Designing a minibinder against a Rhodococcus head-to-tail adaptor

Our target is a head-to-tail adaptor protein from Rhodococcus, or possibly one domain of it.

Target sequence: MAVTGADVIKAGKGRFDDEAEADEKVAQVWDAVRSYCEWHIAPVLERVELIVDGSGSPILQVPTLRLLAVHSVLEEGEPVDPSRFMWSADGSLRKRVGCWTSEWRGVELVVDHGLDDVPALDGLVLEVATRALIAPAGQLGLRVGQIDERFGATVGGFAFTASDYVKLDKYVIPAEG

The site spans a helical face bearing Asp31, Ala32, Ser35 and Tyr36, a loop with Glu38, Trp39 and His40, a strand from Val155 to Phe158, and nonpolar residues including Leu140, Leu142, Val144 and Phe151.

Starting binder, 63 residues: SKDYEVFIYRARDRDGNPVLGAIPVPREVQLSLDELRELVRRYYDGQVSDIRIMHSSELAALR

The two are predicted to dock like this:
């Protein structure tokens, strides 16, 4: 089940009660998780447009760990007939003959992809968001105004622990797709 | 929410261990990469080196 600000409020046990702020923090933590892992992760999204660099090889890795459907592929703007490639659930696309273009941002796909749910990451998101709201963000918060008056606002930060890193790495897109 | 941009950072502590985290920055506060690195440096009280900042759009584009 997806983590909500209400879940964070419960975990905080009265340390904070602003549900909108808690919802916002949950969203921020998820943005960070997705940025680190370099893909959406969960839930499943349908008919999502992805633009990727061409591999210049027979195999192209789409930025996902779970590919459910490939609706269309454009290679340098030209449709690729589905019969000319295979794809696997792990997100790899293999041309039956030859190589994919080497053009940067040269392959555009419309796909269904994602994990149904990720309880381990939901737990991590809950923990990080709760930590950020209780005390550590306030005590370790970035006082932007002390660095430069242009910043004016306090920017709430959070960090992942070593154990969080271990969990996150299981969902990272391999660099050598 | 679209009120922030989230920057992920990586660095190393004094023992060489990887450090990572994220900084959500309100969109109206336009920070340079040097300014973001300084925020990270200050967050760790100077106890990190080799600070690299990655924006989510840059990470998506690398693939």
């Amino acid at each position: 089940m997806a983590v909500t600000g209400a879940d964070v409020i419960k975990a905080g046990k009265g340390r904070f009660d602003d549900e909108a702020e808690a919802d916002e923090k949950v969203a921020q933590v998820w943005d960070a998780v997705r940025s680190y892992c370099e893909w959406h992760i969960a839930p499943v999204l349908e008919r999502v447009e992805l633009i990727v660099d061409g591999s210049g090889s027979p195999i192209l890795q789409v930025p996902t760990l779970r590919l459910l459907a490939v609706h269309s592929v454009l290679e340098e703007g030209e449709p690729v007939d589905p019969s000319r490639f295979m794809w696997s659930a792990d997100g790899s696309l293999r041309k039956r003959v030859g190589c994919w273009t080497s053009e940067w941002r040269g392959v555009e796909l419309v796909v269904d992809h994602g994990l149904d749910d990720v309880p381990a990451l939901d737990g991590l998101v809950l923990e990080v968001a709760t930590r950020a709201l209780i005390a550590p963000a306030g005590q370790l918060g970035l006082r932007v105004g002390q660095i430069d008056e242009r910043f004016g606002a306090t920017v709430g930060g959070f960090a992942f622990t070593a154990s969080d890193y271990v969990k996150l790495d299981k969902y990272v897109i391999p660099a050598e797709g | 929410s679209k009120d922030y941009e989230v920057f992920i950072y990586r660095a190393r502590d004094r023992d060489g261990n990887p450090v990572l985290g994220a900084i959500p920055v309100p969109r109206e506060v336009q920070l340079s990469l040097d300014e973001l690195r300084e925020l990270v440096r200050r967050y760790y009280d100077g106890q990190v080196s080799d600070i690299r900042i990655m924006h989510s759009s840059e990470l998506a584009a690398l693939r």

All structures and outcomes here are computed, and none is measured. Every mutation is in the binder, and each trial is compared with the baseline, the best design so far. The starting design has no reliably modelled position on the target, so we cannot say what its residues touch.

Does phenylalanine in place of both Arg10, in the binder's first strand, and Leu59, in its second helix, improve the fit? No, predicted binding is about the same. The added aromatic rings leave the binder's placement uncertain.

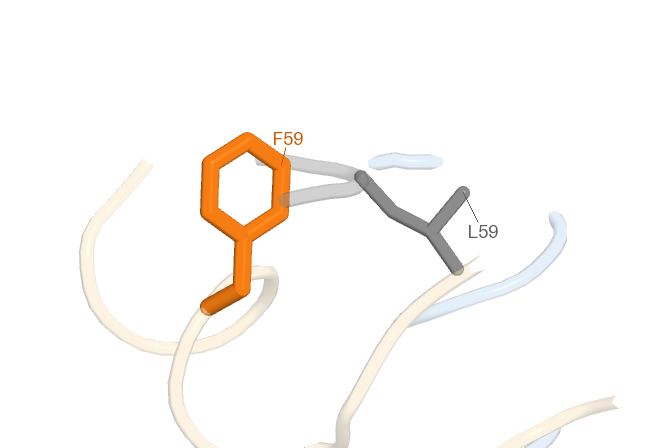
Phenylalanine in place of Leu59, with the old binder overlaid on the new pose and no target residue near enough to draw; close-ups show old side chains in gray, new ones in orange and target residues in blue. Throughout, dashed lines are the polar contacts of just the one model drawn; the text follows the consensus of the predictions, so the two can differ.

Would a variant with phenylalanine in place of Leu20, in the second strand, be preferred over the baseline? No, neither is predicted to bind better. The larger side chain yields no dependable contacts.

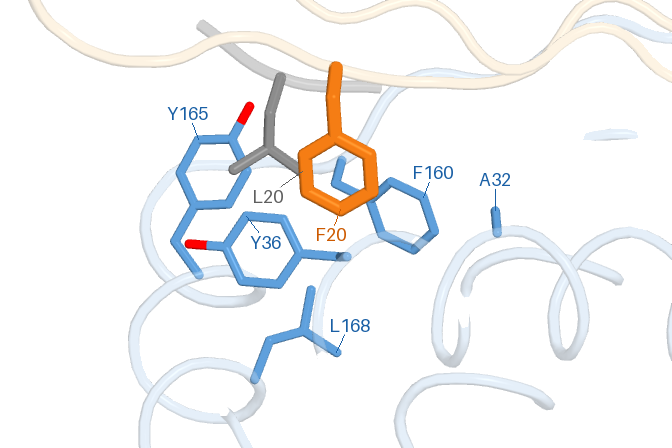
Phenylalanine in place of Leu20, with the target's Ala32, Tyr36, Phe160 and Tyr165.

True or false: with tryptophan in place of Glu38, in its first helix, the binder no longer binds as well? False; it is predicted to do about as well. Trading a charge for a broad ring does not settle its position.

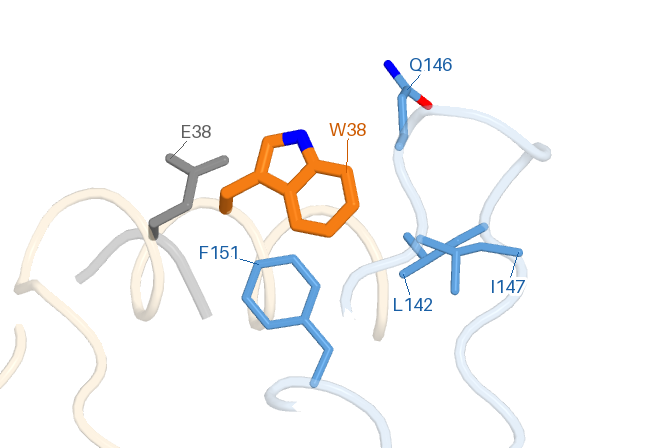
Tryptophan in place of the binder's Glu38, with the target's Leu142, Gln146, Ile147 and Phe151.

Do arginine in place of loop residue Asp3 and tryptophan in place of Glu35, in the first helix, make the binder less effective? No, it is about equally effective in the prediction. With these acidic groups gone, the interface is still undefined.

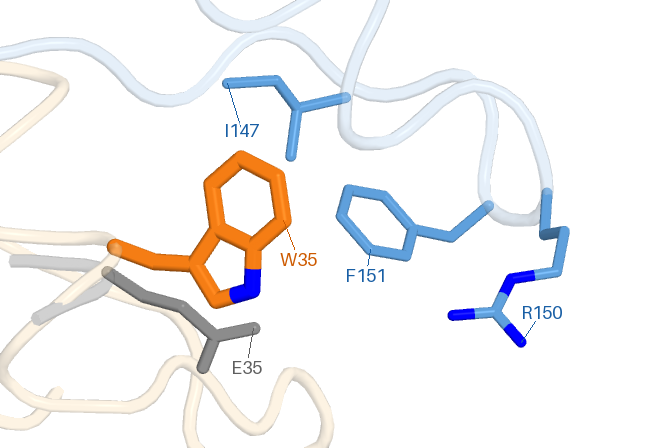
Tryptophan in place of Glu35, with the target's Ile147, Arg150 and Phe151.

Does phenylalanine in place of Leu59, by itself, improve complementarity? No, computed binding is essentially unchanged, and the binder still has no clear place to sit.

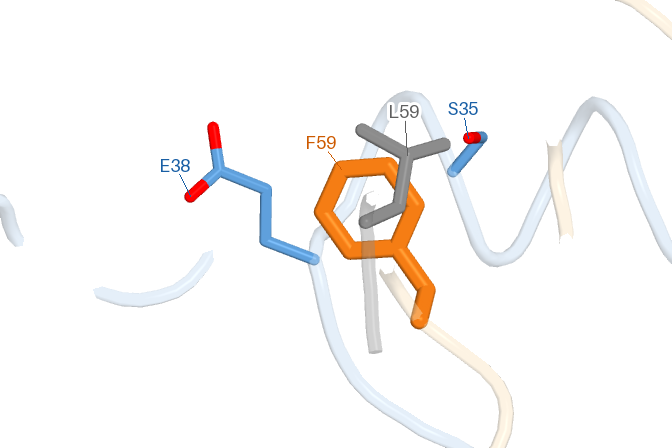
Phenylalanine in place of Leu59, with the old binder overlaid on the new pose and the target's Ser35 and Glu38.

Would we prefer glutamine in place of Tyr9, in the first strand, together with asparagine in place of Ala61, in the second helix? No, the baseline is predicted to bind better. Asparagine suits helices less well than alanine, but there are no trustworthy contacts to explain the loss.

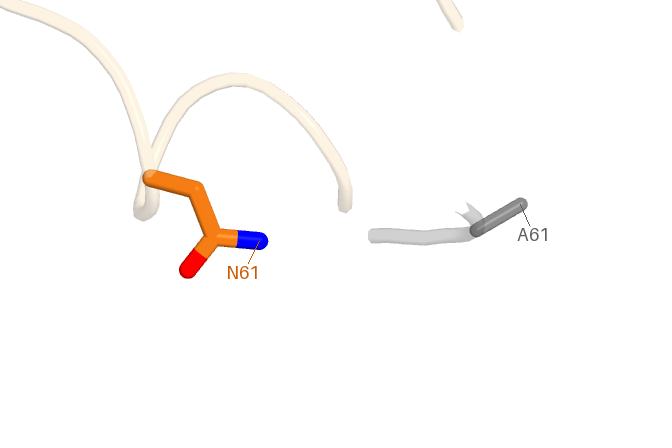
Asparagine in place of Ala61, with the old binder overlaid on the new pose and no target residue near enough to draw.

True or false: phenylalanine in place of Arg10, with isoleucine in place of Pro26 in the second strand, weakens binding? True, predicted binding falls. Phe10 appeared earlier with a different partner and no net loss, which casts suspicion on Ile26 without proving anything.

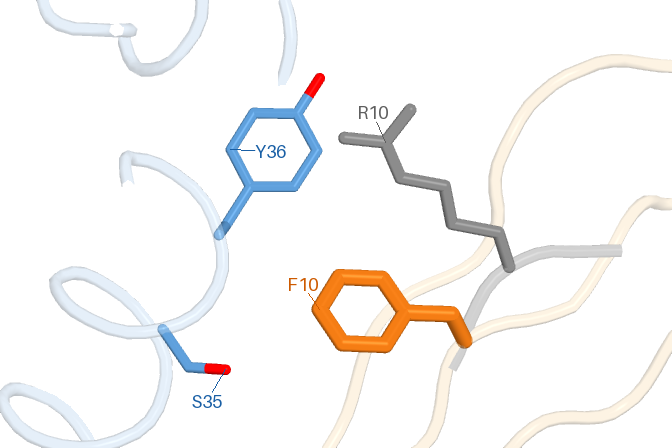
Phenylalanine in place of Arg10, with the target's Ser35 and Tyr36.

Does lysine in place of both Ala22, in the second strand, and Arg63, at the chain's end, make the binder less effective? Yes, it is predicted to be less effective. The placement remains too uncertain to say why.

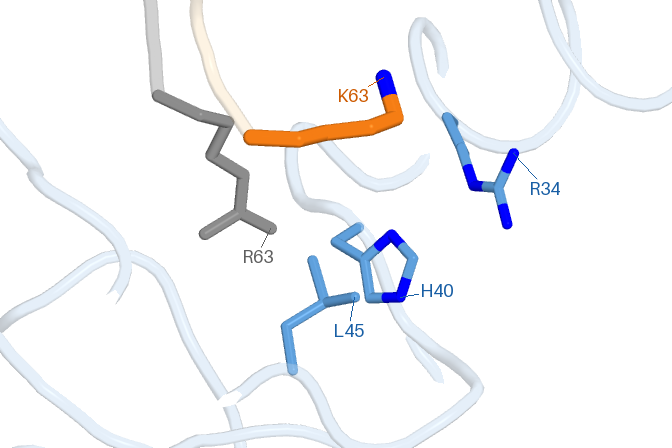
Lysine in place of Arg63, with the old binder overlaid on the new pose and the target's Arg34, His40 and Leu45.

Do lysine in place of Arg10 and phenylalanine in place of Pro24, in the second strand, improve the fit? Yes, predicted binding improves greatly, and a well-defined complex appears. Lys10 forms a salt bridge with the target's Glu38. Phe24 lies against the target's Lys25 and Gly156 to Phe158, and its backbone hydrogen-bonds to that of Gly156. Proline lacks the amide hydrogen used in strand pairing, so replacing it may let the strands join, while the glycines leave room for a ring. Neither mutation is tested alone, so they share the credit, and both enter the baseline.

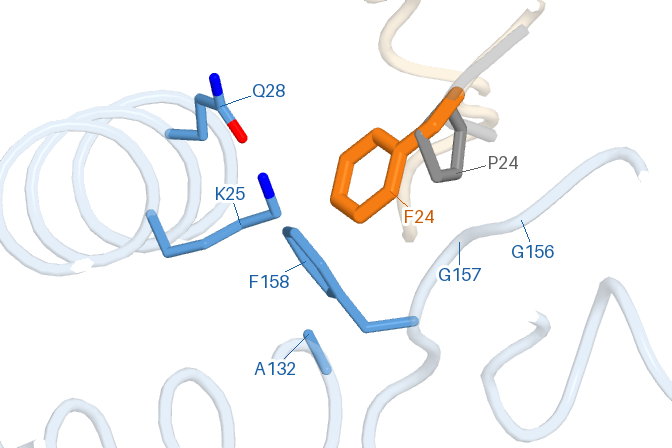
Phenylalanine in place of Pro24, with the old binder overlaid on the new pose and the target's Lys25, Gln28, Ala132 and Gly156 to Phe158.

Leu59 now rests against the target's Asp31. Would phenylalanine in its place be preferred this time? Yes, it is predicted to bind better, and Phe59 joins the baseline. The ring also touches Asp31, the binder's Met54 reaches the target's Ser35, and Arg63 loses a hydrogen bond to the target's His40. These shifts do not clearly explain the gain, though a mutation that earlier made no difference may matter once the binder is seated.

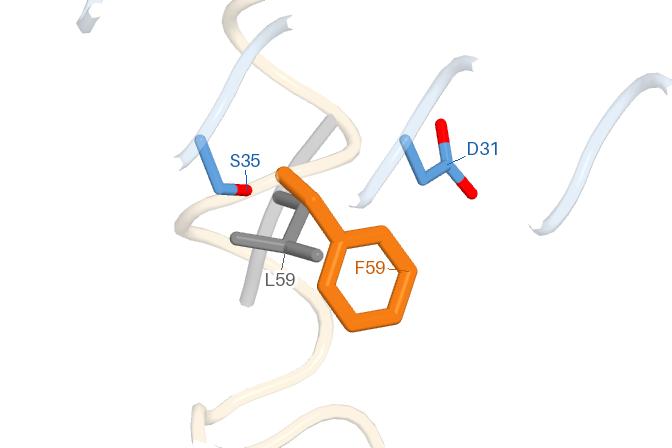
Phenylalanine in place of Leu59, with the target's Asp31 and Ser35.

Leu20 nestles against the target's Ala32, Ser35 and Tyr36, with a backbone hydrogen bond to Tyr165, while the binder's loop residue Leu31 only grazes Val144. True or false: asparagine in place of Leu20 and serine in place of Leu31 weaken binding? True, predicted binding drops sharply. Asn20 adds hydrogen bonds to the target's Ser35 and Phe160 backbone but leaves Ala32, and Ser31 touches Phe151. The new bonds may not repay the loss of nonpolar burial, though either mutation could be responsible.

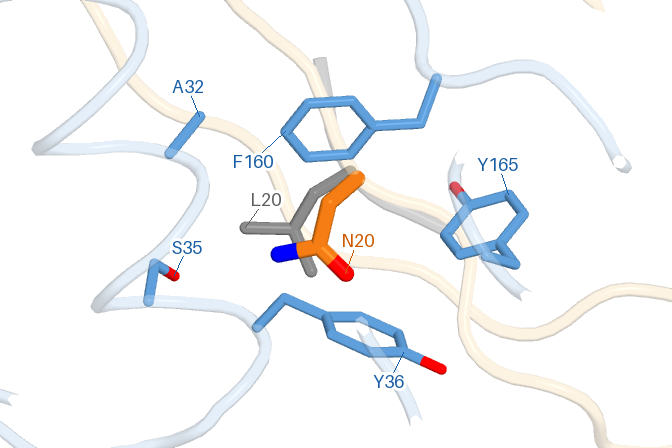
Asparagine in place of Leu20, with the target's Ala32, Ser35, Tyr36, Phe160 and Tyr165.

Pro18, on the same strand as Leu20, leans on the target's Tyr36. Do isoleucine in place of Pro18 and tryptophan in place of Leu20 make the binder less effective? Yes, far less effective in the prediction. Ile18 leaves Tyr36 and only brushes the target's Tyr165. Trp20 reaches Phe160 and Tyr165 but loses Ala32, and the Lys10 salt bridge disappears. Both replacements for Leu20 give up Ala32, suggesting that leucine's shape matters, although neither comes alone.

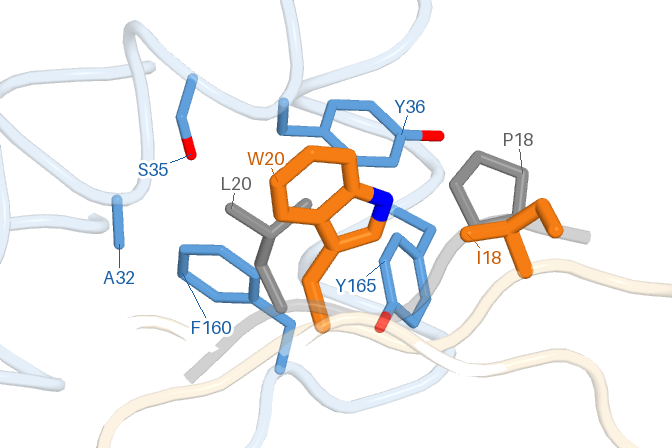
Tryptophan in place of Leu20 and isoleucine in place of Pro18, with the target's Ala32, Ser35, Tyr36, Phe160 and Tyr165.

The binder's Glu38 touches the target's Ile147. Its Leu62, in the second helix, sits against Arg34 and Trp39, with a backbone hydrogen bond to His40. Do glutamine in place of Glu38 and asparagine in place of Leu62 improve complementarity? No, computed binding is much worse. Gln38 hardly reaches Ile147, Asn62 holds no lasting contact, and Arg63 loses its salt bridge with the target's Asp31. Polar asparagine is probably a poor partner for the tryptophan ring and the arginine's hydrocarbon stem.

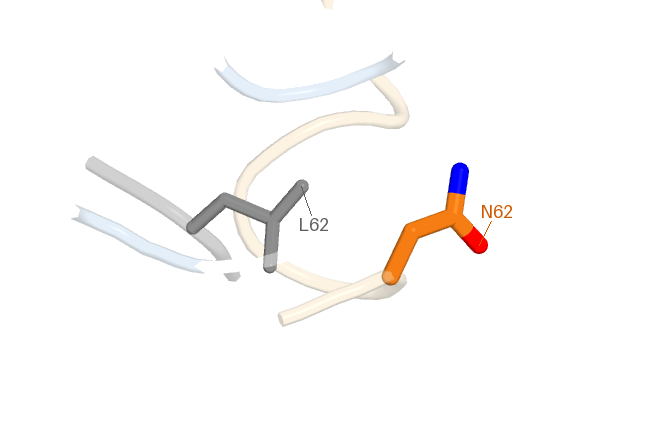
Asparagine in place of Leu62, with the old binder overlaid on the new pose and no target residue near enough to draw.

Would histidine in place of Lys10, the partner of the target's Glu38, and serine in place of that same Leu62 be preferred? No, the baseline is predicted to bind far better. His10, shorter and mostly uncharged, exchanges the salt bridge for a hydrogen bond to the target's Ser35, and Ser62 keeps no stable hold on the target. Either loss could account for the drop.

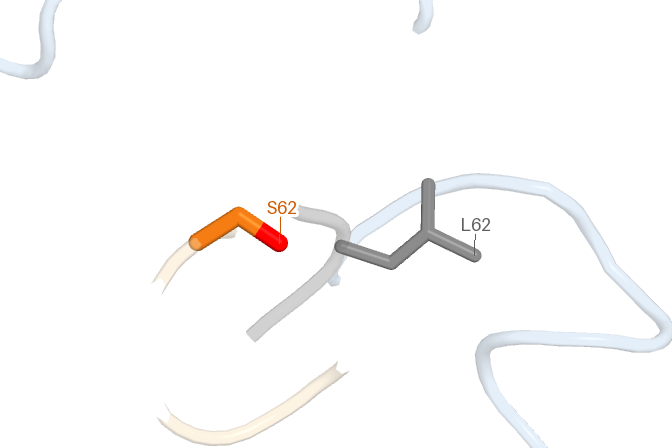
Serine in place of Leu62, with the old binder overlaid on the new pose and no target residue near enough to draw.

True or false: valine in place of Leu62, with glutamine in place of Arg63, the partner of the target's Asp31, weakens binding? True, predicted binding is far poorer, and the binder can no longer be placed reliably. Valine is nonpolar but shorter and less suited to helices, and glutamine cannot form a salt bridge. Every replacement of Leu62 accompanies a large loss, which points to its importance, though none isolates it.

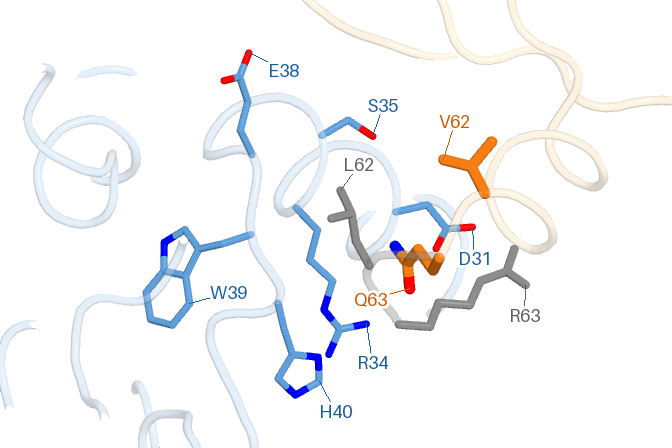
Valine in place of Leu62 and glutamine in place of Arg63, overlaid on the baseline's pose, with the target's Asp31, Arg34, Ser35 and Glu38 to His40.

Val29, in a binder loop, touches the target's Val144 and Phe151. Does tryptophan in its place make the binder less effective? No, it is predicted to be about equally effective, so the baseline stands. Trp29 keeps both contacts and extends to the target's Ala153 and Val155. The patch seems to have room for the ring, but wider coverage brings no clear gain here.

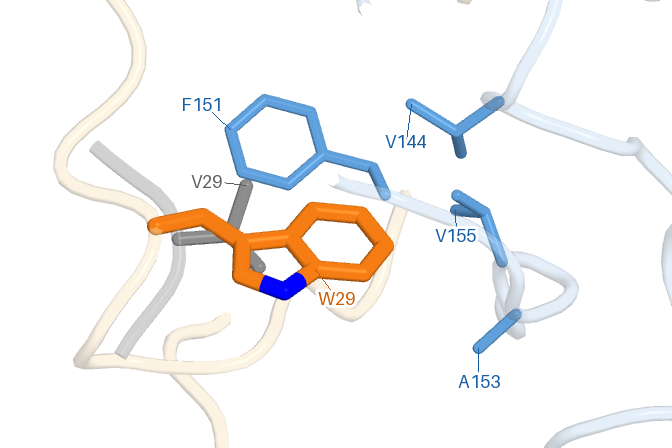
Tryptophan in place of Val29, with the target's Val144, Phe151, Ala153 and Val155.

Does tryptophan in place of Val29 improve the fit when paired with leucine in place of Phe59, which touches the target's Asp31? Yes, predicted binding improves, and both mutations are carried forward. Trp29 lies on the target's Phe151 and Val155, and Leu59 still meets Asp31. Elsewhere, the binder's Lys2 gains a salt bridge with Glu21, Ile8 shifts from Asp31 to Gln28, and Leu62 adds Ser35. Tryptophan alone made little difference, and phenylalanine beat leucine alongside Val29, so the two positions appear to depend on each other, perhaps through how the whole binder settles.

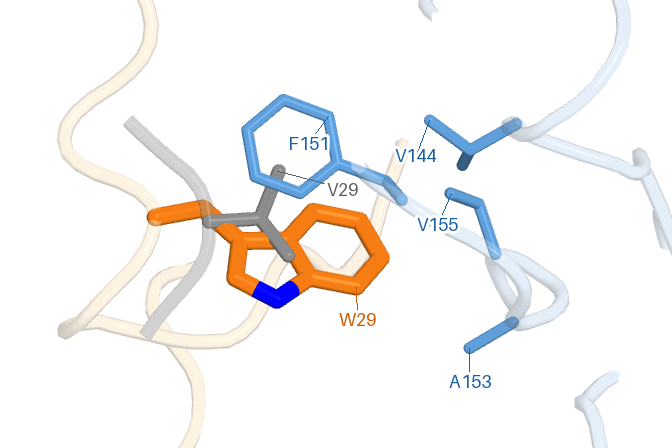
Tryptophan in place of Val29, with the target's Val144, Phe151, Ala153 and Val155.

In the first helix, Leu39 contacts the target's Leu142 and Val144, and Tyr43 contacts Leu140. Would arginine in place of Leu39 and phenylalanine in place of Tyr43 be preferred? No, the baseline is predicted to bind better. Arg39 forms a salt bridge with the target's Asp148 and touches Phe151, but sits near the like-charged Arg150. Phe43 only skims the target's Arg143. Lost nonpolar contacts and charge repulsion plausibly outweigh the new bridge.

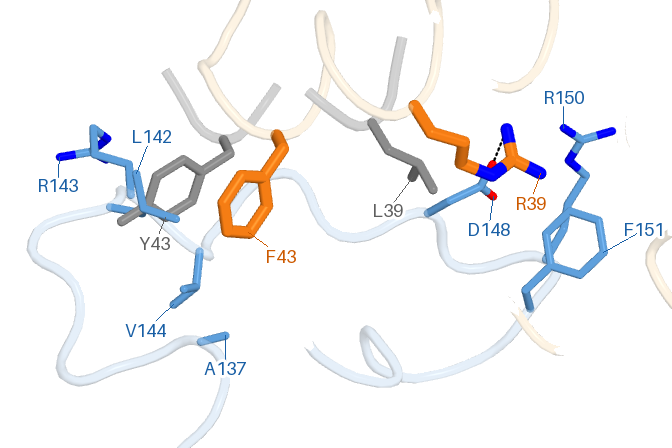
Arginine in place of Leu39 and phenylalanine in place of Tyr43, with target residues including Leu142, Arg143, Val144, Asp148, Arg150 and Phe151.

Arg42, in the same helix, rests on the target's Leu142. True or false: with lysine in its place, the binder no longer binds as well? False; predicted binding is about the same, and arginine stays. Lys42 keeps Leu142 and adds the target's Gln146 and Ile147, while the Lys2 salt bridge is lost. Either long, positive side chain seems able to serve here.

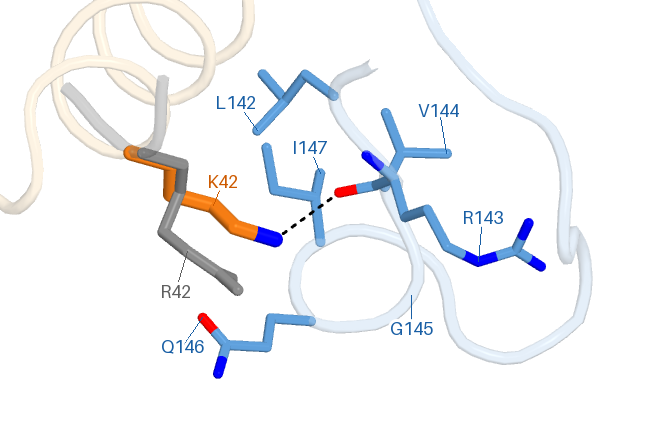
Lysine in place of Arg42, with the target's Leu142 through Ile147.

The best design overall carries Lys10, Phe24 and Trp29, with position 59 back at its original leucine. It has a confidently modelled interface and is predicted to bind far better than the start.

Final binder: SKDYEVFIYKARDRDGNPVLGAIFVPREWQLSLDELRELVRRYYDGQVSDIRIMHSSELAALR

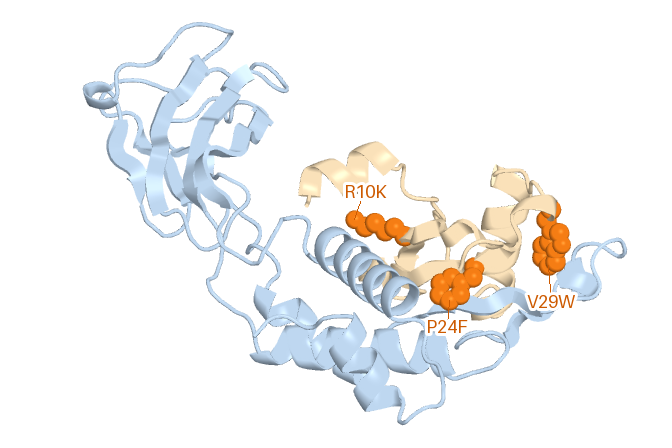
The final complex, with the target in pale blue, the binder in pale orange and side chains that differ from the start as orange spheres.

What, then, does this target want? The predictions favor a binder strand that pairs with the target's, through backbone hydrogen bonds from Ala22 to Phe158 and from Phe24 to Gly156, with an aromatic ring at 24 rather than proline. They favor leucine at binder position 20 against Ala32, Ser35 and Tyr36, with Pro18 alongside, and leucine at 62 against Arg34 and Trp39. The target's nonpolar patch is best covered by Trp29 on Phe151 and Val155, Leu39 on Leu142 and Val144, and Tyr43 on Leu140. Positive side chains at binder positions 2, 10 and 63 meet the target's Glu21, Glu38 and Asp31. Position 42 accepts arginine or lysine, and the better choice at 59 appears to depend on residue 29.

The predictions disfavor designs with smaller or polar residues at 62, asparagine or tryptophan at 20, histidine at 10, or a positive charge at 39 near the target's Arg150. Each of these warnings comes from paired mutations, so it is firmer for the pair than for either member.